Mutating a minibinder against prostamide/prostaglandin F synthase

The target was prostamide/prostaglandin F synthase from Pterygota.

Target sequence: MVDLTNISQNKIKNLTTGEVVPLESLWKDQTVVIVFFRRWGCMLCRVWAKEVSAIADLLKEHNVKLIGVGVEDFDSQEFVDGKFFKGELYVDIDKKTYAGLGFKRYNYFSVIASLFSGESRAAINKGRELKVSGNYKGDGLQNGGALVVKEGGKLLYSFKQDGPAQHVKNSKFLEVLGIPIPANIDEKTG

Starting binder: NEEAEFQYVLEVYDKGAAAADEQKELHAEDGLSHEEIVAKAVEQARKEYGDEMDDLLHKIGKYL

This is the structural model for those sequences.
Amino acid sequence: MVDLTNISQNKIKNLTTGEVVPLESLWKDQTVVIVFFRRWGCMLCRVWAKEVSAIADLLKEHNVKLIGVGVEDFDSQEFVDGKFFKGELYVDIDKKTYAGLGFKRYNYFSVIASLFSGESRAAINKGRELKVSGNYKGDGLQNGGALVVKEGGKLLYSFKQDGPAQHVKNSKFLEVLGIPIPANIDEKTG
Amino acid sequence: NEEAEFQYVLEVYDKGAAAADEQKELHAEDGLSHEEIVAKAVEQARKEYGDEMDDLLHKIGKYL
């Protein structure tokens, strides 16, 4: 069970403005979809960012904020400059939010094994089609996840990655939010 | 350059995926976990790539 009270005061930094706020500020006055990425240079994270960006405008129309959080500040500029993500971007500067949410951390071999799964192979092929590349920088052992948090702090949905390519489908986010699901939304990127 | 290295890592990845498929088929009825199958594929690839295999695996895990 994910417990938001234990991590609500953890500090995050807005990558555009440099402002440091507690994590709970993200859902204080607005319902939010939060994607917690692996390292910034991850090809598969960049694919996920492009996938979820396909619903950015729809979320905005329904007064839902789209947020991306990174595990570290290191090498964030390339991700920002690549325009992979249409939501607001933050970094977990306290460096304890991922553990506090129970997101998995792999040893080196487990990362390698997960990358050869059928799910990962499909996601890597999608990245090739989208011409998304990556780099080797950052902490590759930390998996991410996602949250949907209702305005005021009620947890509506949580997801913990079991591997680098395991992404929440956009239709799932929209279902949780009660937003009508457009045709083919899970096949689109933004 | 970094982009060329990334594309090379993808090529090595594809070969590794094919090796894993081969090991999965070879051991289909042995009850091996996915991690055990990947370990066998890595062992087989090490015979071909020698000492470079550790560097290639490191790059796969770091780039992807």

Every structure and binding effect described here was computed by prediction, and none was measured.

The first candidate carried Tyr13Leu and Ile60Met, and was predicted to bind far worse than its parent, the starting design. Binder Tyr13, in helix 1, had hydrogen bonded to the backbone of target Leu115 and rested against Leu115, Phe116, Arg121 and Ile124, while binder Ile60 in helix 3 only grazed the surface. Leucine lacks both ring and hydroxyl, a plausible cost, but no reliable complex emerged to show this.

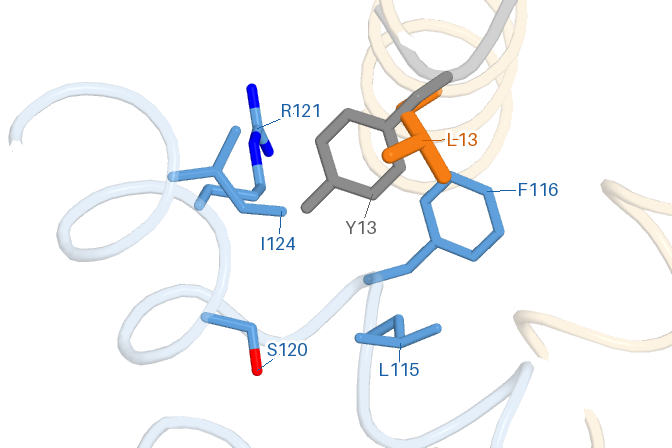
Tyr13Leu overlaid on the parent's pose near target Leu115, Phe116 and Ile124, with the old side chain gray, the new one orange and target residues blue. These views use one predicted model apiece and draw its polar contacts as dashes; the description keeps to bonds found in a majority of the models.

With Leu10Tyr and Tyr13Val in place, the binder fell far short of the parent in predicted binding. Binder Leu10 had met target Arg128 through a backbone hydrogen bond. The candidate could not be placed with confidence, so crowding at position 10 and a gap left by the short valine were only possible explanations.

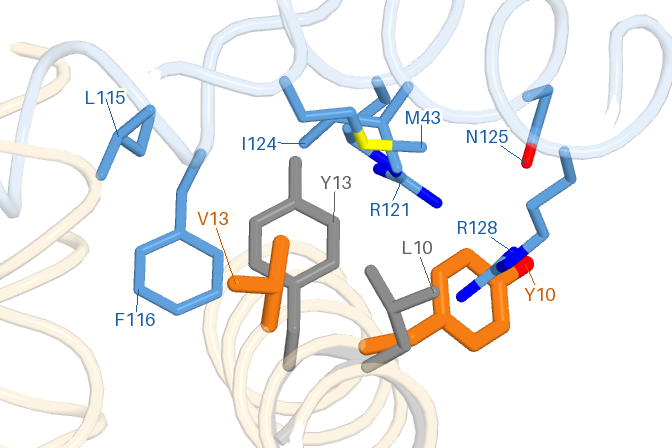
Tyr13Val and Leu10Tyr overlaid on the parent's pose near target Leu115, Ile124 and Arg128.

When Leu10Ile and Gly61Met were introduced, the modelled complex was far tighter. Binder Gly61 in helix 3 had hardly reached the target, whereas methionine lay against target Tyr108, Val111, Ile112 and Leu141. Binder Ile10 leaned on target Arg128 in place of the earlier hydrogen bond. A flexible nonpolar side chain seems well suited to the greasy patch facing position 61, although neither mutation was tested alone. This candidate became the parent.

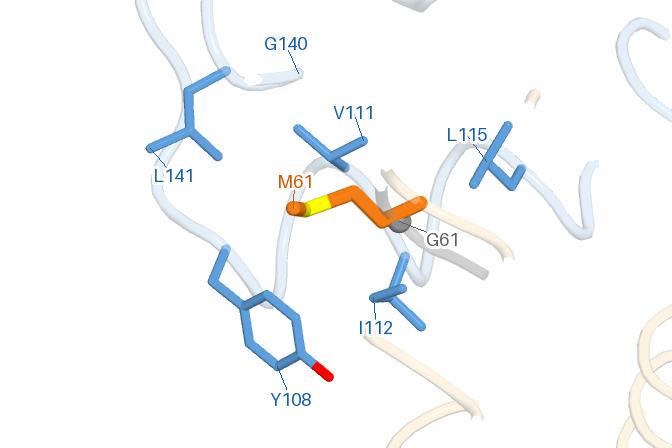
Gly61Met among target Tyr108, Val111, Ile112 and Leu141.

In simulations, the Leu57Phe and Met61Gly candidate was predicted to bind far less favorably than the parent. Returning to glycine removed the side chain covering that greasy patch, and phenylalanine added bulk where binder Leu57 had touched target Ile112. Either could have hurt, and there was no trustworthy pose to inspect.

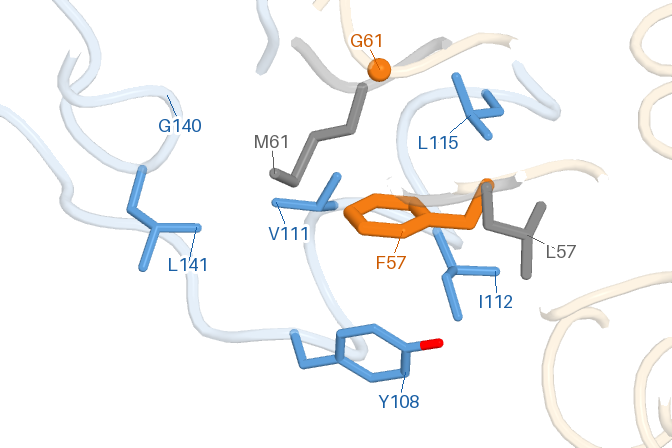
Met61Gly and Leu57Phe near target Tyr108, Ile112 and Leu141.

If Tyr63Phe and Leu64Trp were made, binding would be expected to suffer badly. In the parent, these last two residues paired their backbones with that of target Met43, and Leu64 also with target Leu44. Binder Tyr63 additionally hydrogen bonded to the backbone of target Gly134. Losing its hydroxyl or forcing in a large indole may have unseated this end, though the candidate's position was too uncertain to tell.

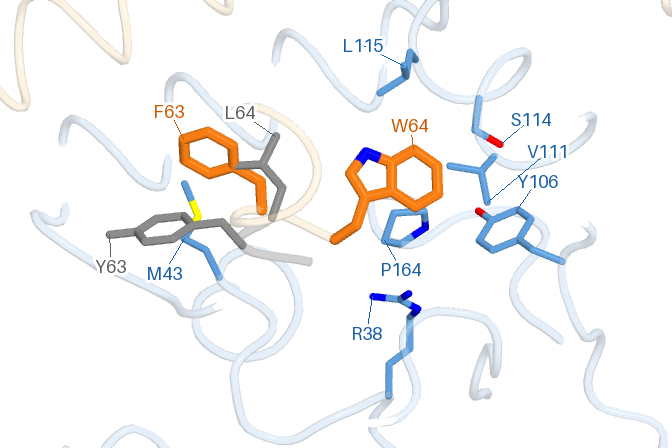
Leu64Trp and Tyr63Phe near target Arg38, Met43 and Leu115.

Making Leu57Met, Lys59Ile and Met61Phe gave a binder predicted to bind far worse. These helix 3 positions had touched target Ile112, Tyr136 and the patch around Val111, respectively. All three replacements were nonpolar, yet no dependable binding mode appeared, suggesting that greasiness alone was not enough here.

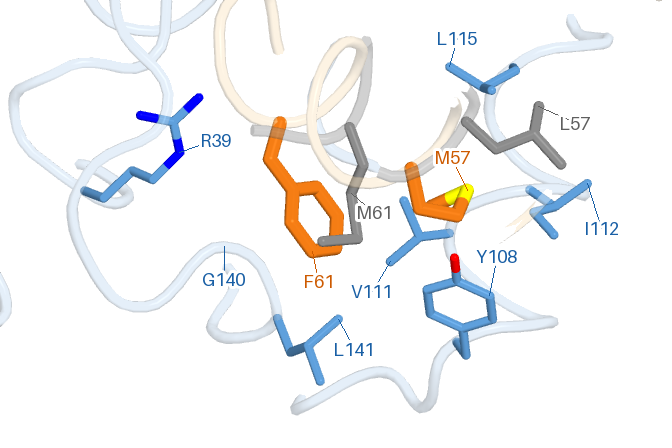
Met61Phe and Leu57Met near target Tyr108, Val111 and Ile112.

With Tyr13Glu and His58Ile, the binder greatly underperformed the parent in the prediction. Glutamate put a charge where the tyrosine ring had met target Leu115, Phe116 and Ile124, and isoleucine replaced a histidine lying against target Tyr108. Burying a carboxylate is usually costly, but without a credible pose that remained an inference.

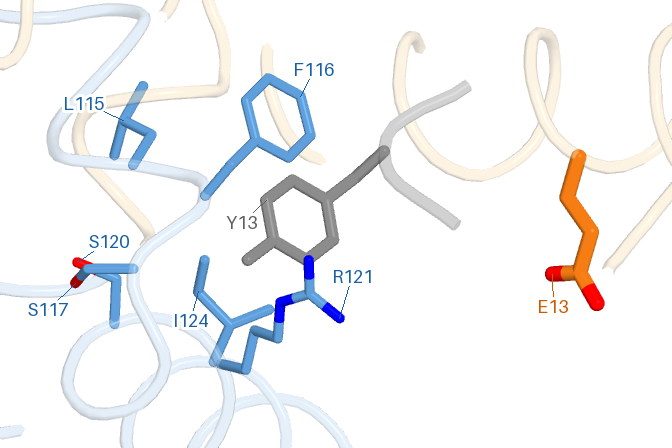
Tyr13Glu overlaid on the parent's pose near target Leu115, Phe116 and Ile124.

When Glu5Asp, Gly16Ile and Ala20Val went into helix 1, the computed complex was tighter. Binder positions 16 and 20 had scarcely touched the target, and both now pressed on target Phe116, plausibly burying more of its ring. The shorter Asp5 gave up the glutamate's hydrogen bond to target Tyr136, while binder Glu3 gained one to target Ser133. The contributions could not be separated, and all three mutations were carried forward.

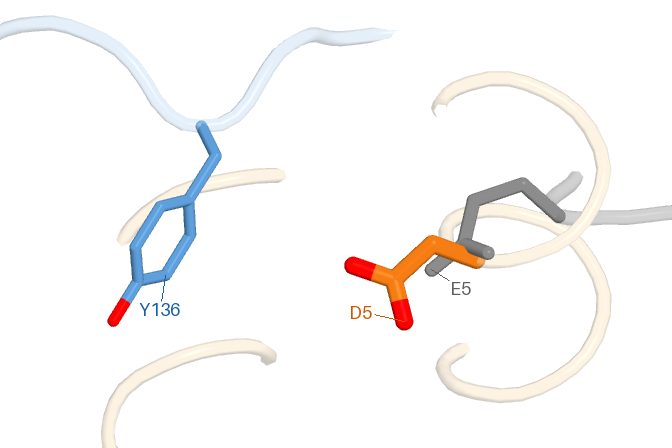
Glu5Asp beside target Tyr136.

In simulations, the Phe6Arg and Tyr63Glu candidate was computed to bind far less favorably. Binder Phe6 had covered target Met43, Ser133 and Gly134, and binder Tyr63 had lain along target Gly134, Asn135 and Tyr136. Both new residues hydrogen bonded to the Gly134 backbone, but packing against Met43 and Asn135 was lost. Apparently the new polar bonds could not make up for two aromatic rings.

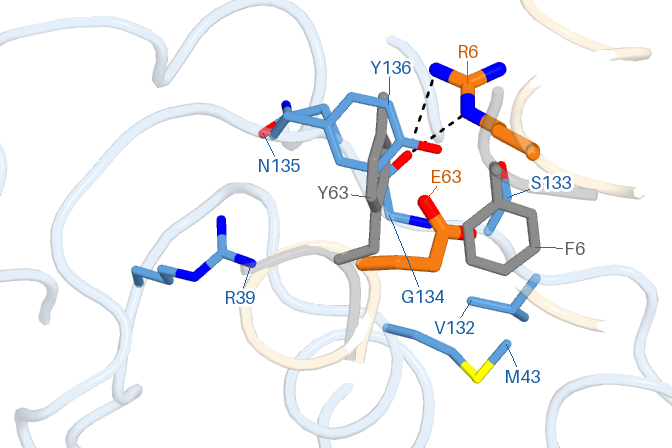
Tyr63Glu and Phe6Arg near target Met43, Gly134 and Tyr136.

If Glu3Asp and Lys62Trp were made, predicted binding would be essentially untouched. Binder Asp3 lost the hydrogen bond to target Ser133. Tryptophan kept the lysine's contacts with target Arg39, Tyr136 and Gly138 and spread onto Lys137, Asp139 and Gly140. That extra loop coverage either added little or was offset by losses, and the parent stayed.

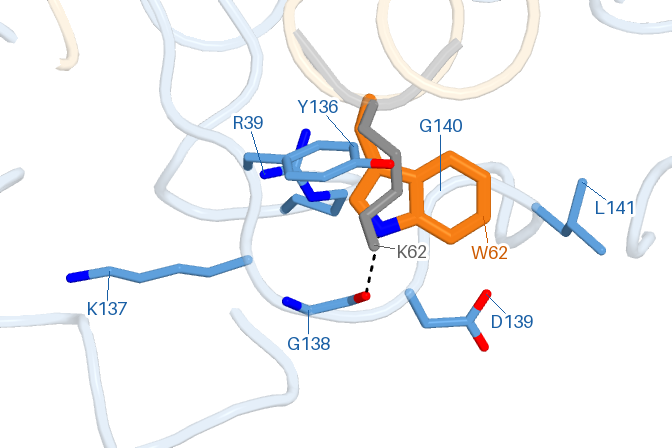
Lys62Trp beside target Arg39 and the stretch from Tyr136 to Leu141.

Making Glu3Lys and Ile10Leu gave a binder predicted to bind better. Binder Lys3 found no lasting contact where glutamate had bonded to target Ser133, and the restored Leu10 leaned on target Arg128 as isoleucine had. The contacts did not explain the gain, though leucine does generally suit a helix better. This became the new parent.

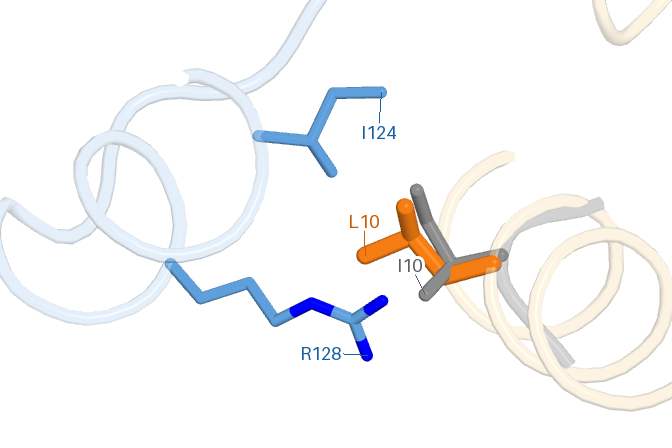
Ile10Leu beside target Ile124 and Arg128.

With Tyr13Leu, His34Arg and Met61Tyr in place, the modelled binder underperformed the parent. Binder Leu13 still touched target Phe116 and Ile124 but no longer Leu115 or Arg121, and binder Arg34 in helix 2 lost the histidine's hydrogen bond to the backbone of target Ala113. Binder Tyr61 occupied the methionine's patch and bonded to the backbone of target Gly140, which seemingly did not compensate.

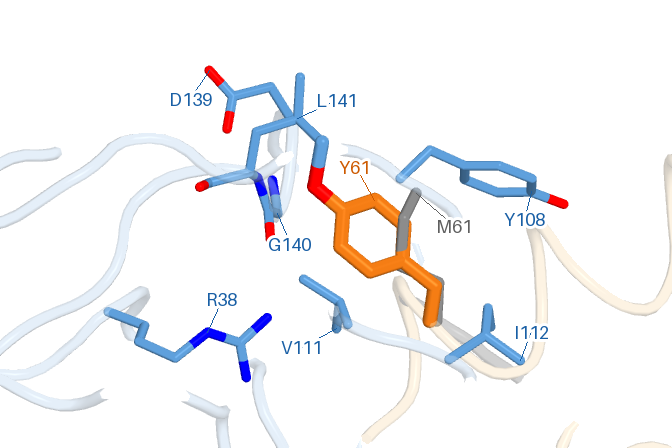
Met61Tyr among target Tyr108, Val111, Gly140 and Leu141.

When Phe6Ile and Leu64Phe were introduced, the predicted complex was about as tight as before. Binder Ile6 touched target Tyr136 instead of Met43, Ser133 and Gly134. Binder Phe64 preserved the backbone bonds to target Met43 and Leu44 and added packing against Leu44 and Leu115. These nonpolar swaps appeared tolerable together, but were not kept.

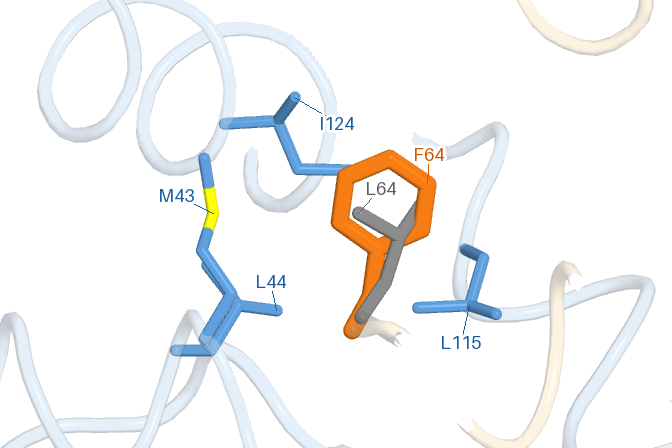
Leu64Phe among target Met43, Leu44, Leu115 and Ile124.

In simulations, the Leu57Glu and Leu64Tyr candidate was predicted to bind less favorably than the parent. Binder Glu57 traded nonpolar contact with target Ile112 for a hydrogen bond to Tyr108. Binder Tyr64 touched the same residues as phenylalanine had, but lost the backbone bond to target Met43. Added polarity at either largely nonpolar site may have been responsible.

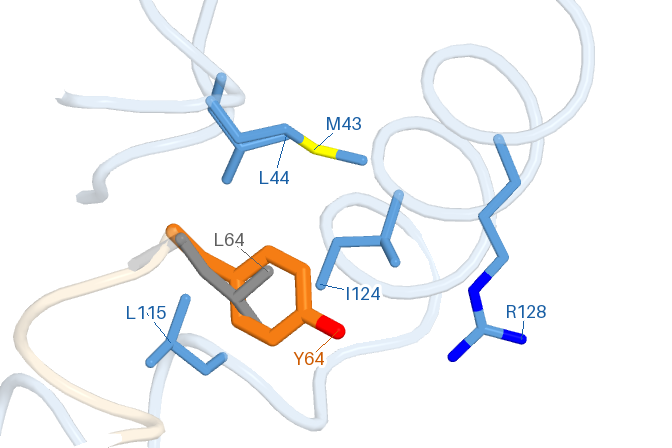
Leu64Tyr among target Met43, Leu44, Leu115 and Ile124.

If Tyr13Glu and Lys59Tyr were made, predicted binding would be severely compromised. Binder Tyr59 rested on target Tyr136, as the lysine had. Binder Glu13 stayed against target Phe116 and Ile124 but lost the hydrogen bond to Leu115 and the packing with Leu115 and Arg121. That fitted the idea that a charge is a poor substitute for this ring, though the mutation was not isolated.

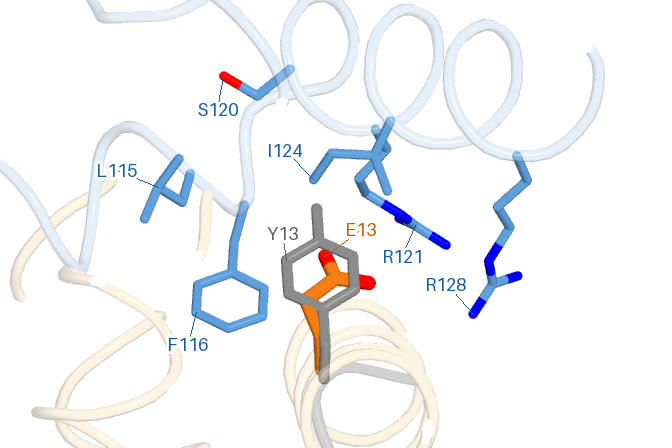
Tyr13Glu near target Leu115, Phe116, Arg121 and Ile124.

The best design overall was the parent produced by Glu3Lys and Ile10Leu. It differed from the start by Glu3Lys, Glu5Asp, Gly16Ile, Ala20Val and Gly61Met, and was predicted to bind far better, with a confidently modelled interface.

Final binder: NEKADFQYVLEVYDKIAAAVDEQKELHAEDGLSHEEIVAKAVEQARKEYGDEMDDLLHKIMKYL

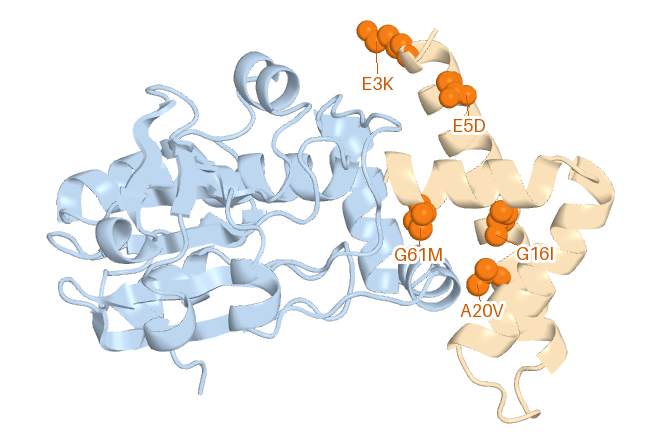
The whole final complex, with the target pale blue, the binder pale orange and side chains that differ from the start as orange spheres.

The predictions favored a binder that covered the target's nonpolar surfaces, although every mutation came with others, so single-position preferences remain inferences. In helix 1, that meant Tyr13 bonding to the backbone of target Leu115, nonpolar Ile16 and Val20 against target Phe116, and nonpolar residues at binder positions 6 and 10. In helix 3, it meant Leu57 on target Ile112 and Met61 against target Tyr108, Val111 and Leu141. At the binder's C terminus, the predictions favored Tyr63 followed by leucine or phenylalanine, with backbone bonds to target Met43 and Leu44 intact. The best design also kept His34 bonded to target Ala113, and salt bridges from binder Asp14 and Asp21 to target Arg128 and Arg121, though those acids were never varied.

The changes to avoid, going by the candidates with weaker predicted binding, were replacing binder Tyr13, putting charges at positions 6, 57 or 63, shrinking position 61 to glycine, and placing tryptophan or tyrosine at position 64.